Swapping side chains on a minibinder for ribulose-phosphate 3-epimerase

The target was a bacterial ribulose-phosphate 3-epimerase, an enzyme of the pentose phosphate pathway. Its sequence: MRKEYDVRKIKLSPSVFAADLGELKNQIKELEESNVELLHVDVMDGHFVERMAFGADHIRALKSMTDIPLDVHLMIECPEVHIDSIAEAGADIITIHQESTARVLSCLHKIRNRGIRAGIVLSPGTPEETIKYLLDDVDMILLMSVNPGEGGQHFLNSTVEKIRNVRAMIGDRDIDLEVDGSIDHETIKPCYEAGANVFVSGGYLFKNIKENTEALRKAVR

The starting binder was a helical design of 63 residues: MPLTFDDLNDALNDAPLLDEFERQLEELEREYRAEGDDESLAMVEIFRRQLRGWRAYSAARRS

The site on the target took in the stretch from Val16 to Lys25, a loop from Arg51 to Phe54, and a helical face bearing Asp57, His58, Ala61, Leu62, Ser64 and Met65. All structures and binding outcomes here were computed, and none came from an assay. Each step was built on and compared with the best design so far, which I call the template. Swaps always refer to binder positions.

The first step was L3S/M43L, and the model said it greatly weakened the interface. Binder Leu3, in the N-terminal loop, had made backbone hydrogen bonds to target Asp20 and Leu21, while Met43 in helix 3 had nestled among target Leu24, His58, Ala61 and Leu62. The variant could not be placed reliably on the target, so neither swap could be singled out. Both were dropped.

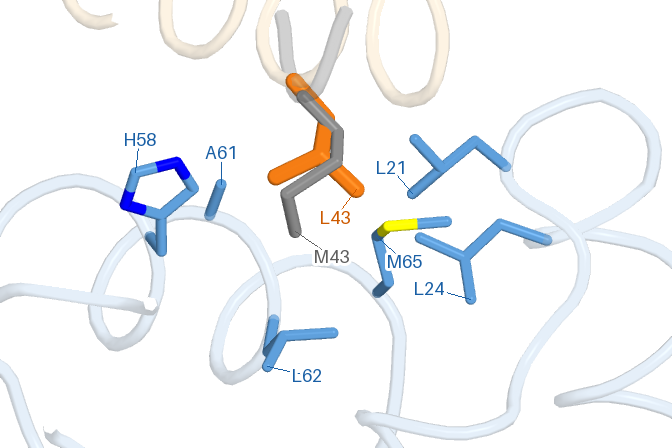
M43L near target Leu24, His58, Ala61 and Leu62, with the old side chain gray, the new one orange and target residues blue. Throughout, dashed lines are the polar contacts of just the one model drawn; the description keeps to bonds found in a majority of the models.

Next came Q50F, predicted to bind more strongly than the template. Gln50 in helix 3 had hydrogen bonded to target His58, whereas the phenylalanine lay against target Met52 and Phe54. Covering those greasy side chains was probably worth more than the polar contact. Binder residues 5 and 6 also gained backbone hydrogen bonds to target Phe17. Q50F went into the template.

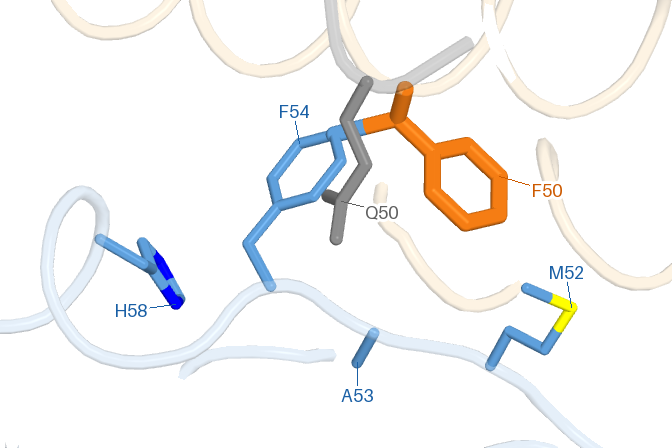
Q50F with target Met52, Phe54 and His58.

In the D6K variant, the binder's predicted hold was about the same. Asp6 in helix 1 had formed a salt bridge with target Arg51, and lysine put a like charge there instead. The backbone bond and packing with target Phe17 survived, which may explain the tolerance. That salt bridge seemed dispensable, but Asp6 stayed.

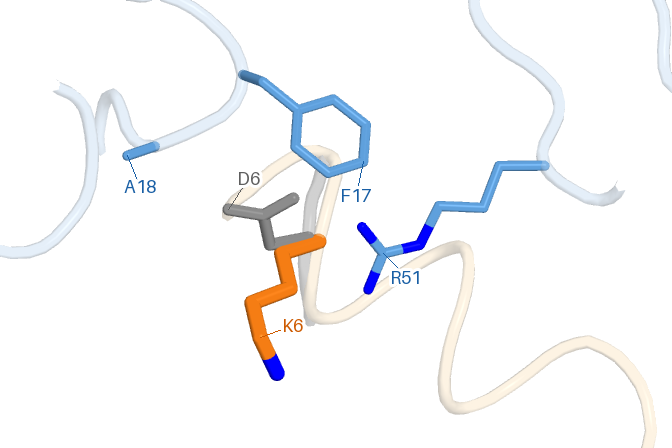
D6K beside target Phe17 and Arg51.

L3Y was computed to be unfavorable for binding. Tyrosine kept both of the loop's backbone bonds to target Asp20 and Leu21, so the local contacts did not explain the loss. Farther off, binder Asp37 and Glu39 stopped resting on target Lys25, perhaps reflecting a shift in how the binder sat. Leu3 was retained.

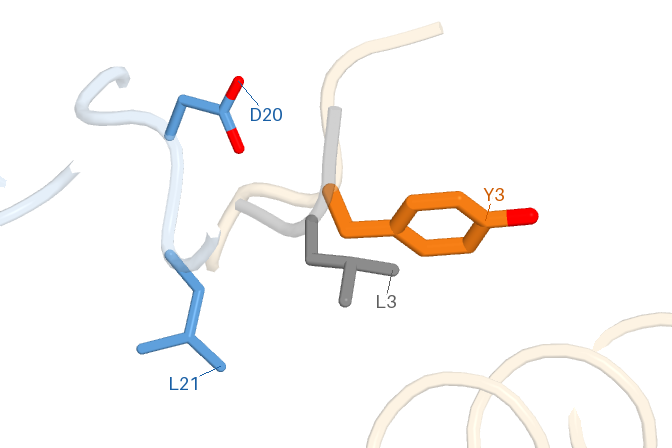
L3Y next to target Asp20 and Leu21.

From what the model said, F5Q likely enhanced binding. At this helix 1 position, glutamine kept the phenylalanine's backbone bond to target Phe17 and its packing on Phe17 and Phe54. The gains came elsewhere: binder Leu8 and Phe47 reached target Phe54, and Asp6 added a backbone hydrogen bond to target Arg51. A slimmer side chain may have let its neighbors settle closer. F5Q joined Q50F in the template.

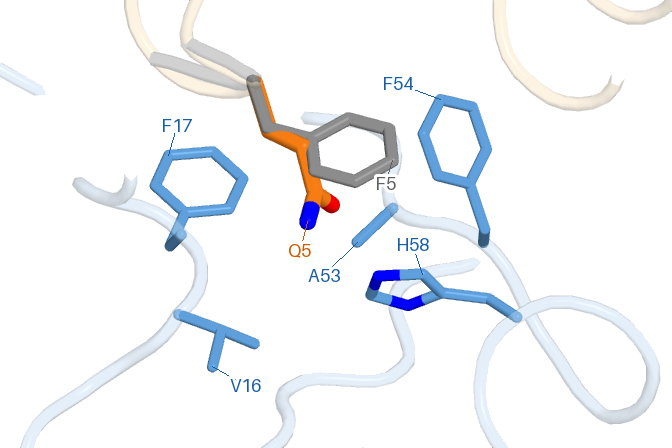
F5Q near target Phe17 and Phe54.

As a result of M43T, predicted affinity fell sharply. Methionine had spanned target Leu21, Leu24, His58, Ala61 and Leu62, but threonine reached only Leu24, and neighboring binder Val44 lost target Leu21. A short, branched, partly polar side chain presumably left this largely hydrophobic pocket underfilled. The template kept Met43.

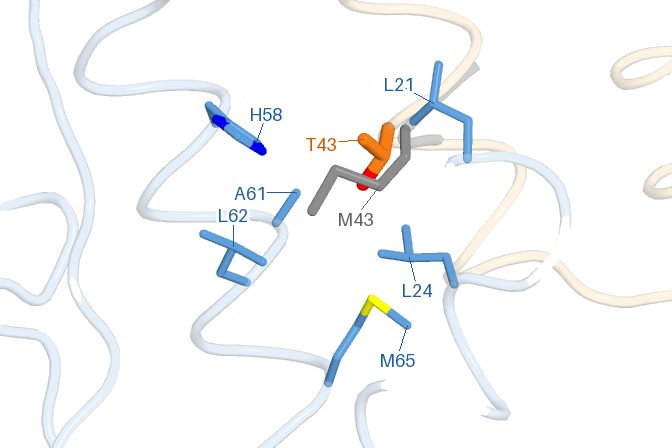
M43T among target Leu21, Leu24, His58, Ala61 and Leu62.

For L3Y/E39Q, the model reported a much weaker interface. Tyr3 again preserved the backbone bonds. In helix 3, position 39 traded a salt bridge with target Lys25 for a hydrogen bond to the backbone of target Ser64, staying against Met65, while binder Ile46 lost target His58. L3Y had been unfavorable on an earlier template, but this step could not apportion the damage. Neither swap was taken.

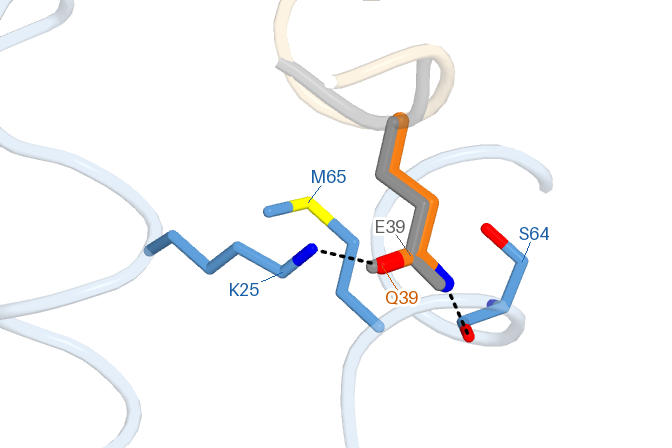
E39Q with target Lys25, Ser64 and Met65.

When A15E was evaluated, its computed binding matched the template's. Neither alanine nor glutamate at this helix 2 position made a lasting contact with the target, so the added charge probably had little to act on. Ala15 stayed.

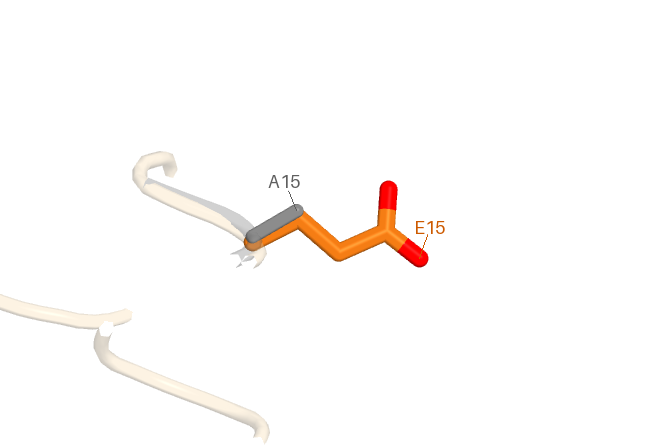
A15E, with no target residue close enough to draw.

In the F50Q variant, which restored the original residue, the predicted hold was weaker. Glutamine hydrogen bonded to the backbone of target Met52 but gave up the ring's packing on Met52 and Phe54. Binder Leu8 and Ile46 also came away from Phe54. The ring seemed to support a small hydrophobic cluster, and Phe50 remained.

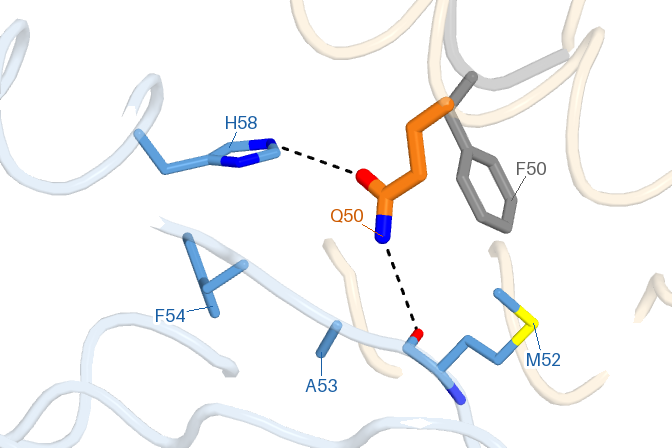
F50Q beside target Met52 and Phe54.

E39Q alone was predicted to be roughly neutral for binding. The salt bridge to target Lys25 went, but glutamine packed on Lys25 and Met65 and hydrogen bonded to the Ser64 backbone, apparently an even trade. This suggested that the L3Y/E39Q loss had come from the tyrosine or from the combination. The template was unchanged.

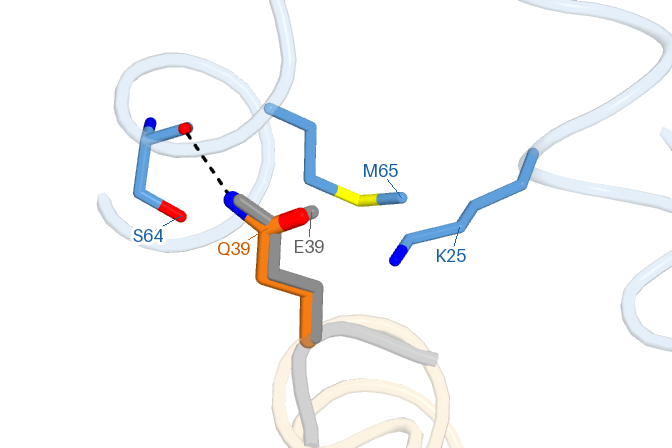
E39Q near target Lys25, Ser64 and Met65.

According to the model, T4E likely diminished binding a great deal. Thr4 in the N-terminal loop had sat against target Ala18, Ala19 and Asp20, whereas glutamate only grazed Phe17, Ala18 and Ala19. Backbone bonds from binder Gln5 to target Phe17 and from Asp6 to target Arg51 disappeared too. A longer side chain with a negative charge near target Asp20 may have unseated the segment. Thr4 was kept.

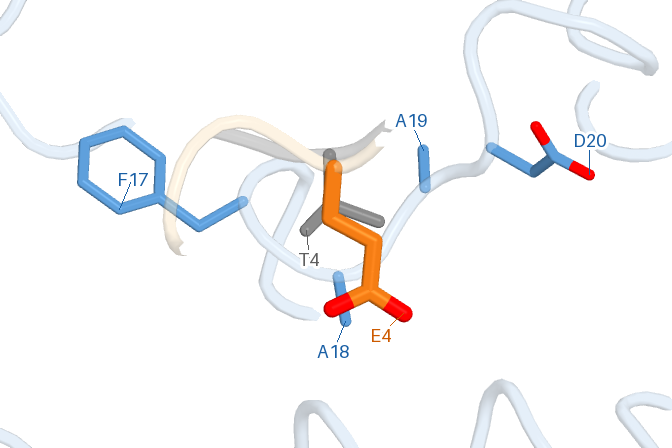
T4E alongside target Phe17, Ala18, Ala19 and Asp20.

With M43T/F50Q, computed affinity dropped steeply. Thr43 again touched only target Leu24, and Gln50 kept target Phe54 but lost Met52. Each swap had been unfavorable alone, and together they thinned helix 3's hydrophobic packing at two places. Both were discarded.

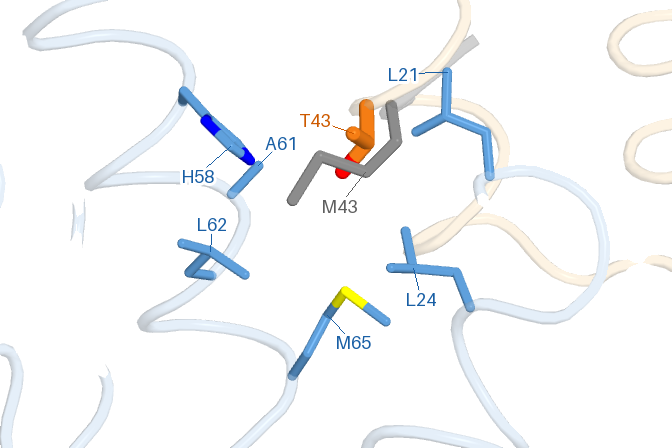
M43T with target Leu21, Leu24, His58, Ala61 and Leu62.

The model said L12T severely weakened the interface. Leu12 in helix 1 had no consistent target contact, yet the variant had no dependable bound position, so contacts offered no explanation. The leucine might have supported the binder's own fold, and threonine is a poorer helix former, but that was only a guess. Leu12 stayed.

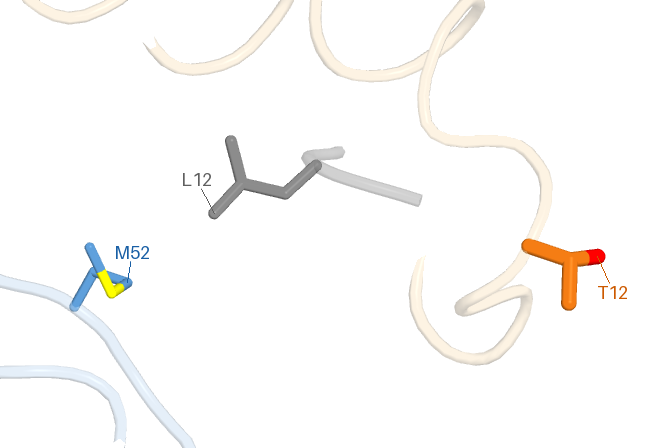
L12T near target Met52, with the variant laid onto the earlier design's pose.

D6E/E39Q was evaluated next and was predicted to bind more strongly than the template. Glu6 kept the contacts with target Phe17 and the salt bridge to Arg51, and packed against that arginine in place of the backbone bond to it. Gln39 again exchanged the target Lys25 salt bridge for the Ser64 backbone. Since E39Q alone had been neutral, the gain pointed to D6E or to the pairing. Extra reach with a complementary charge may have helped, as the long but positive lysine had brought no gain. Both swaps entered the template.

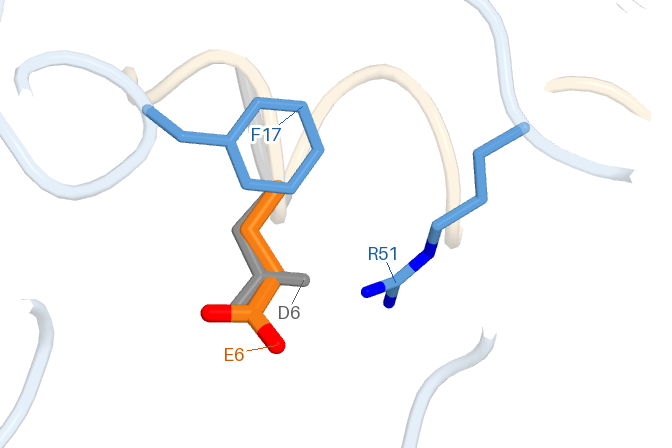
D6E beside target Phe17 and Arg51.

In the N9G variant, the modelled hold was weaker. Asn9 in helix 1 had leaned on target Arg51 and hydrogen bonded to the backbone of target Met52. Glycine kept neither contact, and its flexibility may also have loosened the helix. Asn9 was retained.

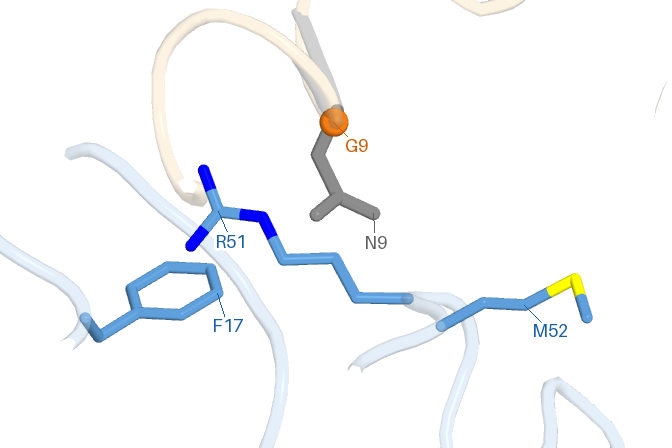
N9G near target Arg51 and Met52.

N9I/S40Q was predicted to be unfavorable for binding. Isoleucine packed on target Phe17, Arg51 and Met52 but could not make the hydrogen bond. In helix 3, Ser40 had only brushed the target, while Gln40 lay against target Lys25 and bonded to its backbone. The lost Met52 bond, shared with N9G, was a plausible cause, though the two swaps were not separated. Neither was kept.

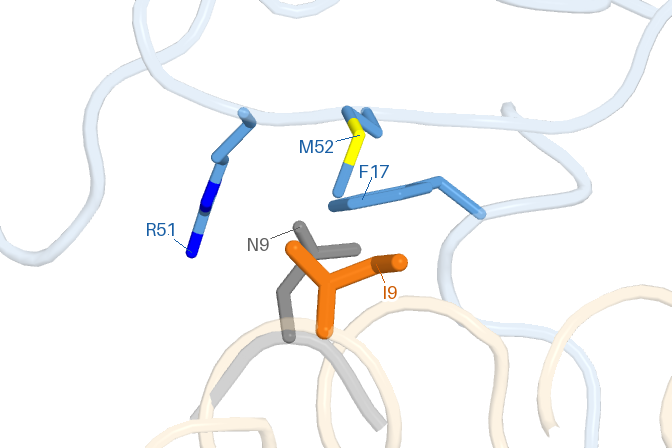
N9I with target Phe17, Arg51 and Met52.

The best design overall carried F5Q/D6E/E39Q/Q50F. It was predicted to bind far better than the starting design, with a confidently modelled interface. Its sequence: MPLTQEDLNDALNDAPLLDEFERQLEELEREYRAEGDDQSLAMVEIFRRFLRGWRAYSAARRS

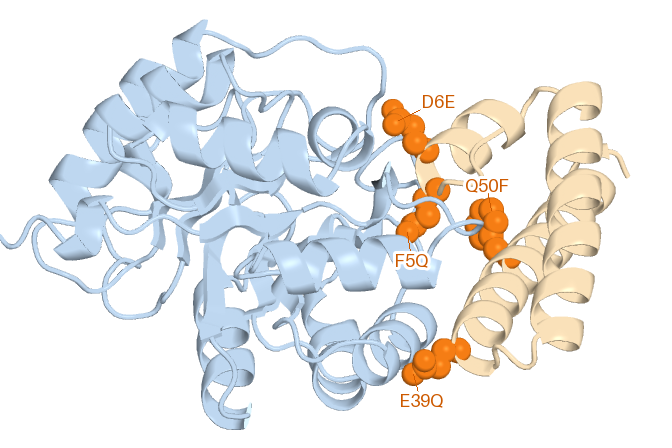
The final complex, with the target pale blue, the binder pale orange and the side chains that differ from the start as orange spheres.

The predictions favored two hydrophobic anchors on binder helix 3: a long, flexible methionine at 43 in the pocket around target Leu24 and Leu62, and an aromatic ring at 50 over target Met52 and Phe54. At the N-terminal end, they favored leucine at 3, compact threonine at 4 and glutamine over phenylalanine at 5, in a segment that made backbone bonds to target Phe17, Asp20 and Leu21. Near the target's Arg51 loop, they favored a hydrogen-bonding asparagine at 9 and glutamate at 6, the latter tested only alongside Gln39. Positions 15 and 39 tolerated a change of charge. The swaps the predictions argued against were threonine at 43, glutamine at 50, tyrosine at 3, glutamate at 4, glycine at 9, and threonine at 12, even though Leu12 made no lasting contact with the target.